# Shaping a minibinder for a glycerophosphotransferase surface

A surface that mixes strands, helices and loops poses several chemical problems at once. Backbone groups need hydrogen-bond partners, nonpolar side chains need cover, and polar ones must be compensated for the water they lose. Here an 89-residue minibinder faces such a site on a CDP-glycerol glycerophosphotransferase family protein from Bacilli. The structures are modeled, so every effect on binding is a prediction rather than a measurement.

Target sequence, possibly one domain of the protein: SRMPVKRKTVIFESFNGKQYSCNPRAIYEYMRENHPEYKMYWSVNKQYAAPFDEKGIPYINRLSLKWLFAMARAEYWVVNSRLPLWIPKP

Starting binder: QLVLVRKDIRLYDQDGKLISETTETQEVPARPDEDPSNWLTIAKRIGDKNYYVTFDFDADGKKPKVPPNRAEHFEIAPEELRKNLGLPN

Backbone model:
């Protein structure tokens, strides 16, 4: 990858972007309360964004151009997939 | 109602090659209305490489009788995140 890593930037995703749930949600909520220096947002499938809008959870739409740049620059990903090799390699 | 889950913690390099594996056991409160997925992966970009730490909470290769709830019962604090990625405390 030619893009520099944005330090302390974390992307969260549960169930391929369909839910605000599971272990990624608990880690996100813990970090939001205890580590506000981290920039955090969710990777969300557009069809399932309503709960994120309702709760005011920062997110980007999966597979958008913005999403592609964010995935290439983020320092951490927290997902509930077993081995997400789809995350861009540098 | 506590259920016993096994945590298989695996570290992978960017090519998907297994680097290390540890197994831990944890009792967590049952949440029967939760989604049954027990997987968690944390990926970190270090320089030009990605590393992956995966957690598999599916005890004995079987789903828990009641799936574990959200991660307040699987406690992945930033300190544990650093530990599982090999970073200093």
């Amino acid at each position: 990858s030619r893009m520099p890593v944005k330090r302390k930037t974390v992307i969260f995703e549960s169930f391929n972007g369909k839910q605000y749930s599971c272990n990624p949600r608990a880690i996100y909520e813990y970090m939001r309360e205890n580590h506000p220096e981290y920039k955090m947002y969710w990777s969300v499938n557009k069809q399932y964004a309503a709960p994120f809008d309702e709760k005011g959870i920062p997110y980007i739409n999966r597979l958008s151009l913005k999403w592609l740049f964010a995935m290439a620059r983020a320092e951490y990903w927290v997902v509930n997939s077993r081995l997400p090799l789809w995350i861009p390699k540098p | 109602q506590l259920v016993l889950v096994r945590k298989d913690i695996r570290l992978y390099d960017q090519d998907g090659k297994l680097i290390s594996e540890t197994t831990e056991t944890q009792e967590v409160p049952a949440r029967p209305d939760e989604d049954p997925s027990n997987w968690l992966t944390i990926a970190k970009r270090i320089g030009d490489k990605n590393y992956y730490v995966t957690f598999d909470f599916d005890a004995d290769g079987k789903k828990p009788k009641v799936p574990p709830n959200r991660a307040e019962h699987f406690e992945i604090a930033p300190e544990e995140l650093r530990k599982n990625l090999g970073l200093p405390n």

Initially, the binder's third strand pairs with the target's backbone through Thr41, Ala43 and Arg45. Each candidate adds binder mutations to the incumbent, the best design so far, and is compared with it.

## 1. G47K

What happens when a loop glycine becomes lysine in G47K? Predicted binding is sharply reduced. Gly47 has no consistent target contact, and the variant cannot be placed reliably, so contacts offer no explanation. The loop may need a backbone conformation that glycine adopts more easily.

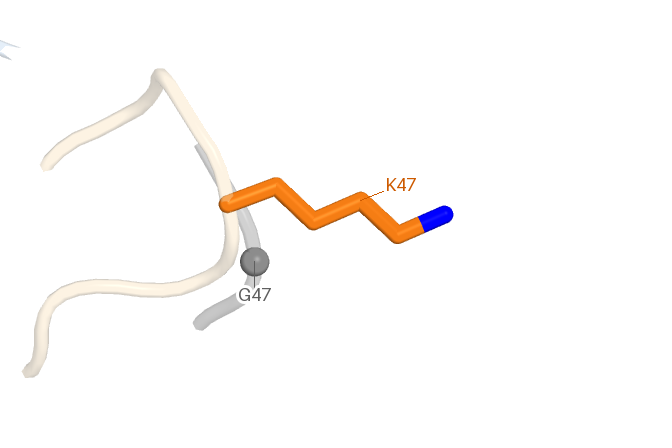
G47K is shown with no target residue near enough to draw; close-ups color the old side chain gray, the new one orange and target residues blue. Each close-up shows one of several predicted models, with close polar atoms joined by dashes; the description keeps to bonds found in a majority of the models.

## 2. F74H

How does F74H, a smaller and more polar ring in the binder's helix, fare? It is predicted to weaken binding. Phe74 only grazes the target's Asn23, and the histidine variant has no dependable binding orientation. That faint contact explains little, though the position may prefer a nonpolar ring.

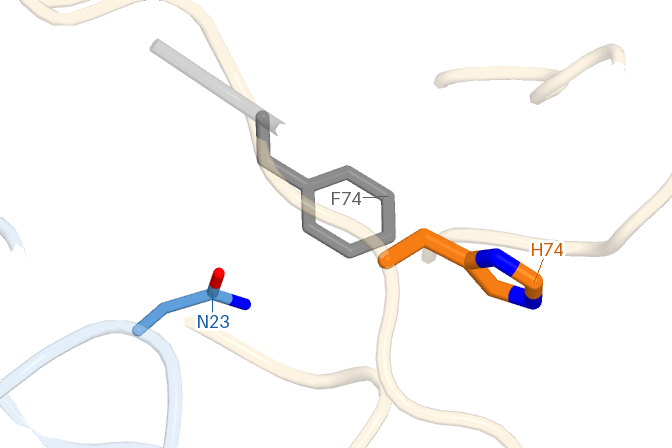
F74H appears beside target Asn23, with the variant laid onto the earlier design's pose.

## 3. D35Q/L40V/F57Y

What follows from D35Q/L40V/F57Y, spanning a loop and two strands? Predicted binding falls steeply. In the incumbent, Asp35 rests against the target's Phe15, Leu40 meets its Asn23, Pro24 and Ile27, and Phe57 brushes its Asn23. The variant's placement is uncertain. Shortening Leu40 could leave a nonpolar gap, but the three effects cannot be separated.

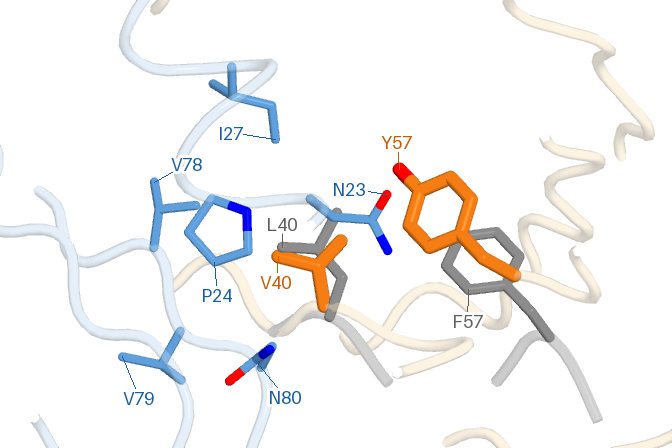
L40V and F57Y are drawn with target Asn23, Pro24, Ile27, Val78, Val79 and Asn80.

## 4. S37D

What does a loop carboxylate, introduced by S37D, do? It is predicted to strengthen binding, and this candidate becomes the incumbent. Ser37 lies against the target's Phe15, whereas Asp37 settles against Cys22 and Asn23, hydrogen-bonding to the latter through backbone groups.

The binder also shifts. Its Trp39 gains a hydrogen bond to the target's Ser81 backbone, its Phe74 reaches Tyr38, and its Glu75 bonds to His35. Binder Arg10 no longer sits near the like charge of target Arg82, although binder Lys44 loses its hydrogen bond to Tyr76. The benefit probably reflects this whole rearrangement.

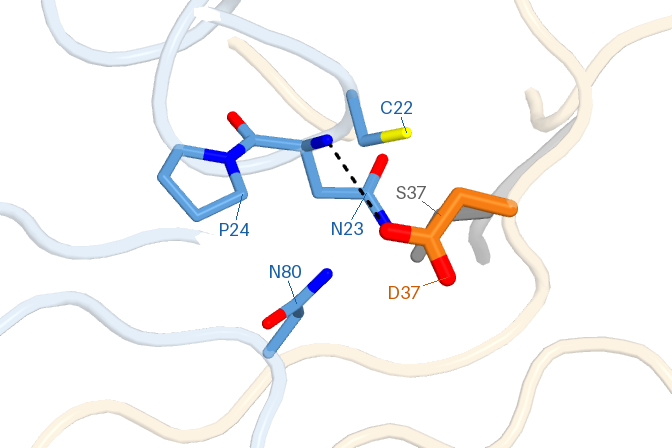
S37D is shown with target Cys22, Asn23, Pro24 and Asn80, the old binder laid onto the new pose.

## 5. Y52L

Can leucine stand in for tyrosine in the fourth strand, as in Y52L? Predicted binding is greatly reduced. Tyr52 covers the target's Leu83, Pro84 and Leu85, and without it the model finds no trustworthy arrangement. A broad ring plausibly spans this nonpolar stretch better than a short, branched side chain.

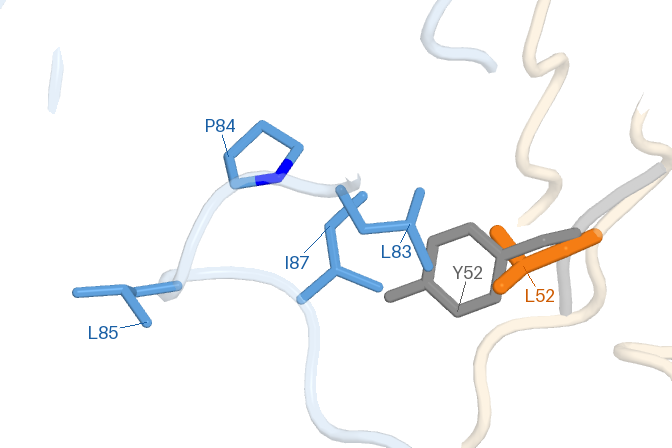
Y52L is pictured with target Leu83, Pro84, Leu85 and Ile87.

## 6. A43L/Y52L/R70W

How does A43L/Y52L/R70W, which alters two strands and the helix, compare? It is predicted to weaken binding severely. The binder shifts, with Leu43 keeping alanine's backbone bond and contact to target Trp77 while also reaching Trp86 and Ile87. Of the stretch Tyr52 covers, Leu52 retains just Pro84. Trp70 trades arginine's hydrogen bond to target Asn23 for contact with Ile27, Tyr30 and Met31. Since Y52L is damaging alone, the other mutations cannot be judged, except that they do not rescue it.

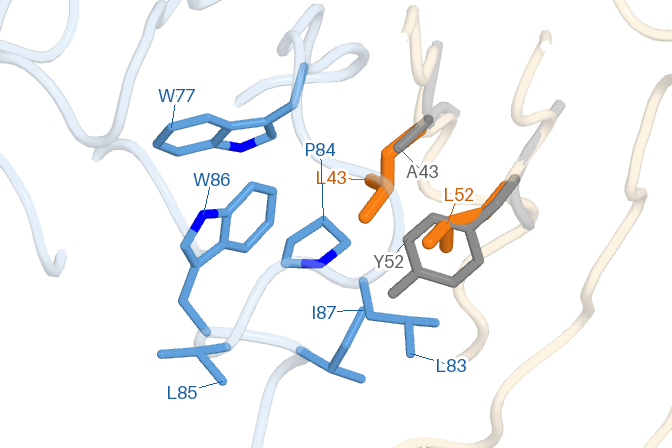
A43L and Y52L appear with target Trp77 and the stretch from Leu83 to Ile87.

## 7. D15E/A71G/E75Y

What comes of pairing a loop change with two helix changes in D15E/A71G/E75Y? Predicted binding is much reduced, and the binder moves. Glu15 loses aspartate's faint contact with target Lys89. Ala71 rests on target Tyr30, whereas Gly71 merely skims Ala26. Tyr75 gives up glutamate's hydrogen bond to target His35 and finds no lasting partner. Losing these helix contacts may matter, but no mutation is isolated.

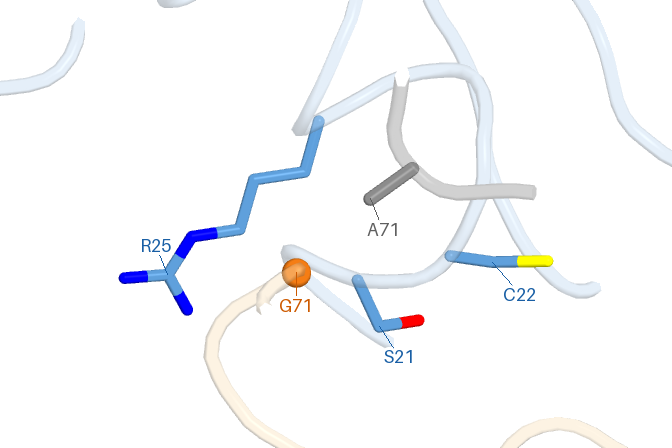
A71G is shown with target Ser21, Cys22 and Arg25, the old binder laid onto the new pose.

## 8. F74Y

What does adding a hydroxyl to the helix ring through F74Y do? Predicted binding is reduced. In the incumbent, Phe74 nestles among the target's Val10, Met31, Tyr38, Tyr76 and Val78. Tyr74 lies against Asn23 and Ile27 instead, and the shifted binder loses Trp39's backbone bond to target Asn23. As with histidine, a polar group seems unwelcome here.

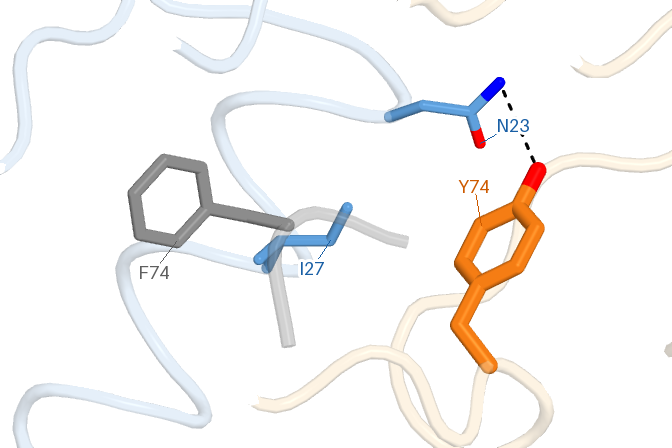
F74Y is drawn with target Asn23 and Ile27, the old binder laid onto the new pose.

## 9. L2R

Does a positive charge in the first strand, from L2R, matter? Predicted binding is essentially unchanged, and the incumbent stays. Neither side chain consistently meets the target. Binder Glu75 loses its hydrogen bond to target His35 without evident cost, suggesting that this bond alone is not decisive.

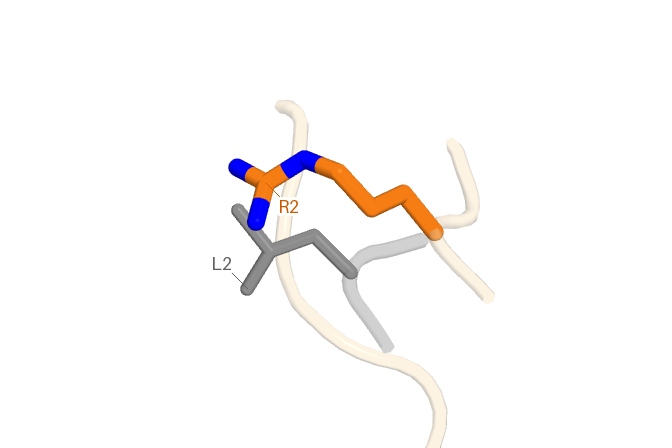
L2R is shown with no target residue close enough to draw.

## 10. A71G/E75D/P78I

How does the helix respond to A71G/E75D/P78I? Predicted binding is improved, and all three mutations join S37D in the new incumbent. Gly71 exchanges alanine's contact with target Tyr30 for light touches on Ala26, Ile27 and Tyr30, while binder Glu72 comes to rest on Tyr30. Asp75 keeps the hydrogen bond to target His35 and adds one to Tyr30. Ile78 sits against target Tyr76, which proline only brushes.

A shorter acid and a larger nonpolar side chain may fit this face better, but the credit belongs to the set. A71G also occurs in candidate 7, so it does not settle the outcome by itself.

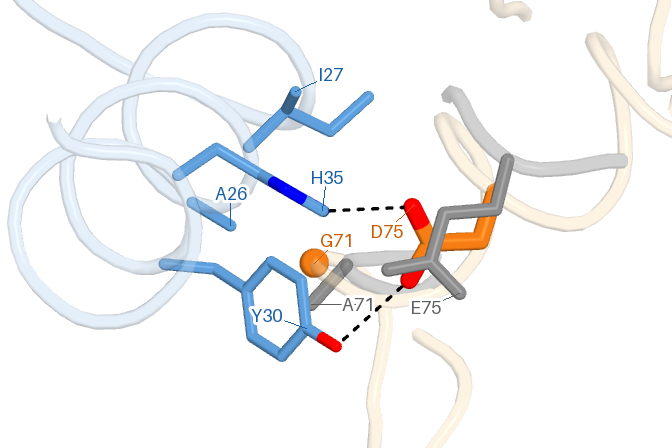
A71G and E75D appear with target Ala26, Ile27, Tyr30 and His35.

## 11. Q14Y

What does an aromatic ring in a loop contribute in Q14Y? Predicted binding stays about level, and the mutation is not kept. Gln14 has no stable target contact, and Tyr14 only glances off target Pro90, probably burying too little surface to matter.

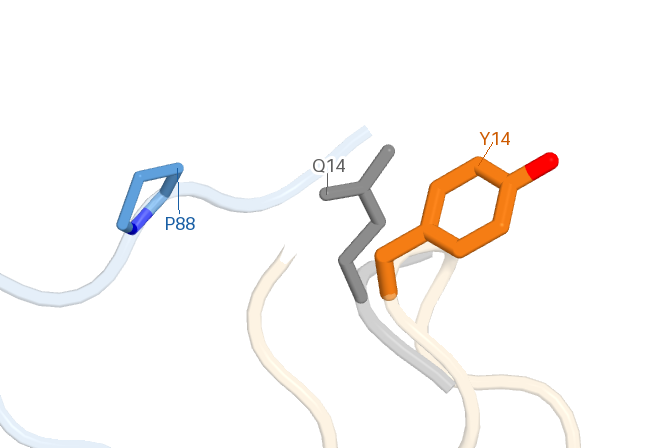
Q14Y is pictured near target Pro88.

## 12. F74L

How does an aliphatic side chain serve in the helix with F74L? It is predicted to weaken binding. Phe74 now contacts the target's Met31, Tyr38 and Tyr76, but leucine misses Tyr38. Binder Asp75 also loses its bond to target Tyr30. Together with histidine and tyrosine, this suggests that the position needs both phenylalanine's shape and its nonpolar character.

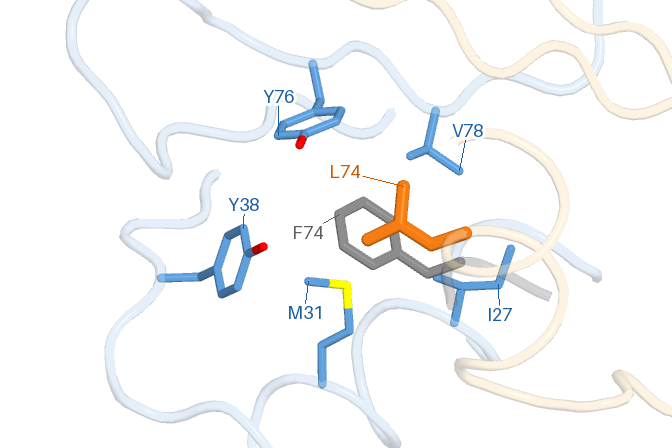
F74L is shown among target Ile27, Met31, Tyr38, Tyr76 and Val78.

## 13. W39Q/R70H/F74L

What results from W39Q/R70H/F74L, in the third strand and helix? Predicted binding is reduced. Gln39 preserves the backbone bond to target Asn23 but loses tryptophan's contact with Asn80, Ser81 and Arg82. His70 meets target Ala26 and Ile27, where arginine meets Asn23 and Ala26. Leu74 keeps phenylalanine's partners this time, yet binder Asp75 loses its bonds to target Tyr30 and His35. F74L is unfavorable alone, so the cost of removing Trp39 remains unknown.

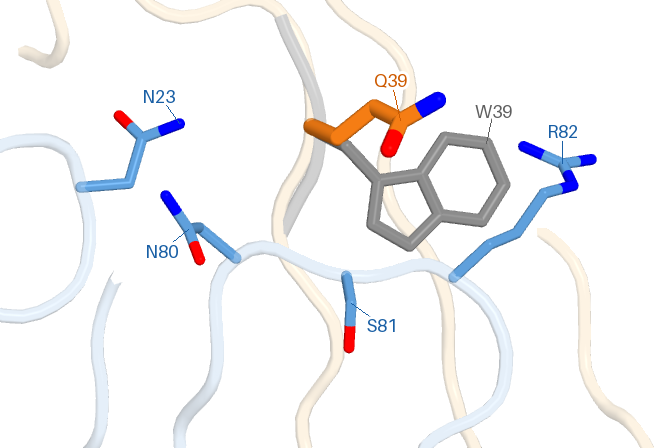
W39Q is drawn with target Asn23, Asn80, Ser81 and Arg82.

## 14. L2E/K63T/E72D

What is the effect of making the binder more negative with L2E/K63T/E72D? Predicted binding hardly moves, and the incumbent remains. Positions 2 and 63 have no persistent target contact before or after. Asp72 leans on target Tyr30 as glutamate does, so either acid appears adequate.

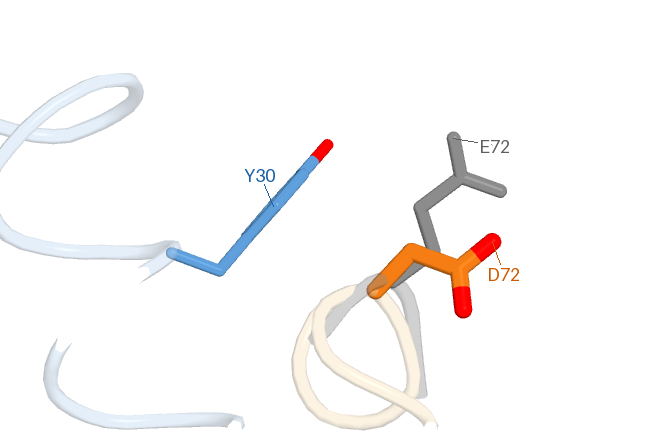
E72D appears beside target Tyr30.

## 15. E27T/K63T/H73A

How does E27T/K63T/H73A, across a strand, a loop and the helix, fare? It is predicted to weaken binding. Positions 27 and 63 stay clear of the target, while Ala73 gains a contact with target Ile27 that histidine lacks. Binder Trp39 loses touch with target Asn80, but these small changes do not explain the decline.

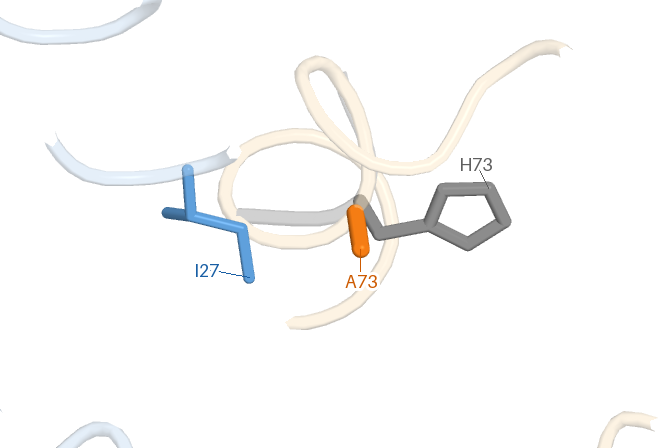
H73A is shown with target Ile27.

## 16. R45Q/F57P/E72G

What happens when R45Q/F57P/E72G alters two strands and the helix? Predicted binding is sharply reduced. Gln45 keeps arginine's backbone pairing with target Glu75, its bond to Ala72 and its contact with Val5, but exchanges Met3 and Trp77 for Ala74 and Pro90. Pro57 loses phenylalanine's slight contact with target Asn23, and Gly72 scarcely reaches Tyr30. Binder Asp37 also lets go of target Cys22 and Asn80. Proline can disrupt a strand and glycine can loosen a helix, so the fold may suffer, though no single cause is established.

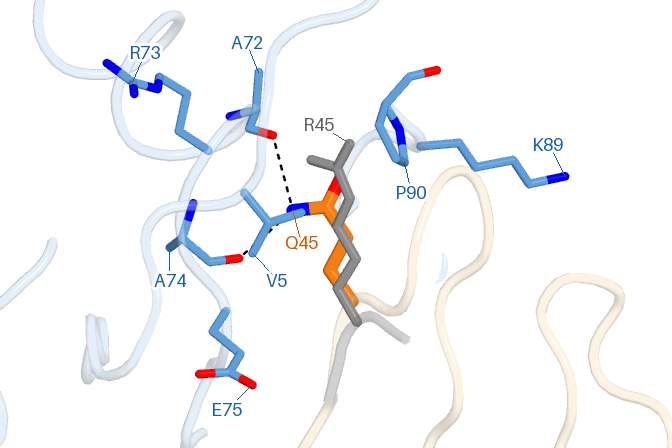
R45Q is pictured with target Val5, Ala72, Arg73, Ala74, Glu75, Lys89 and Pro90.

## What this target wants from a binder

The best design is candidate 10, carrying S37D/A71G/E75D/P78I. Its interface is modeled with confidence, and its predicted binding is far better than the starting binder's.

Final binder: QLVLVRKDIRLYDQDGKLISETTETQEVPARPDEDPDNWLTIAKRIGDKNYYVTFDFDADGKKPKVPPNRGEHFDIAIEELRKNLGLPN

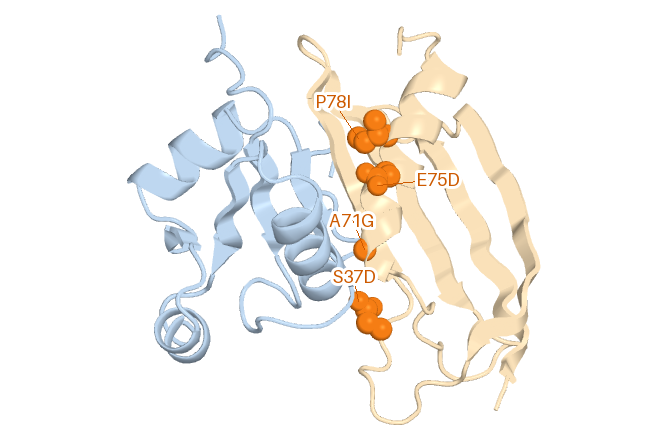
The final complex shows the target in pale blue and the binder in pale orange, with side chains that differ from the start as orange spheres.

The predictions favor a paired strand supported by a loop and a helix. Binder Thr41, Ala43 and Arg45 bond to the backbone of target Val79, Trp77 and Glu75. Alongside them, binder Trp39 spreads its ring over target Asn80 to Arg82, and nonpolar Leu40 and Ile42 cover Ile27 and Val78, although none of these side chains is tested alone. In the loop, aspartate is preferred to serine at binder position 37, near target Cys22 and Asn80.

On the helix, the predictions favor phenylalanine at 74, against target Met31, Tyr38 and Tyr76. They also favor the combination of glycine at 71, a short acid at 75 facing target Tyr30 and His35, and nonpolar isoleucine at 78 against Tyr76.

Binder positions 2 and 14 appear tolerant. The substitutions to avoid, by prediction, are histidine, tyrosine or leucine at 74, leucine in place of Tyr52, and lysine in place of Gly47. The latter two residues lie outside the final modeled interface, so lacking a target contact does not make a position safe to change.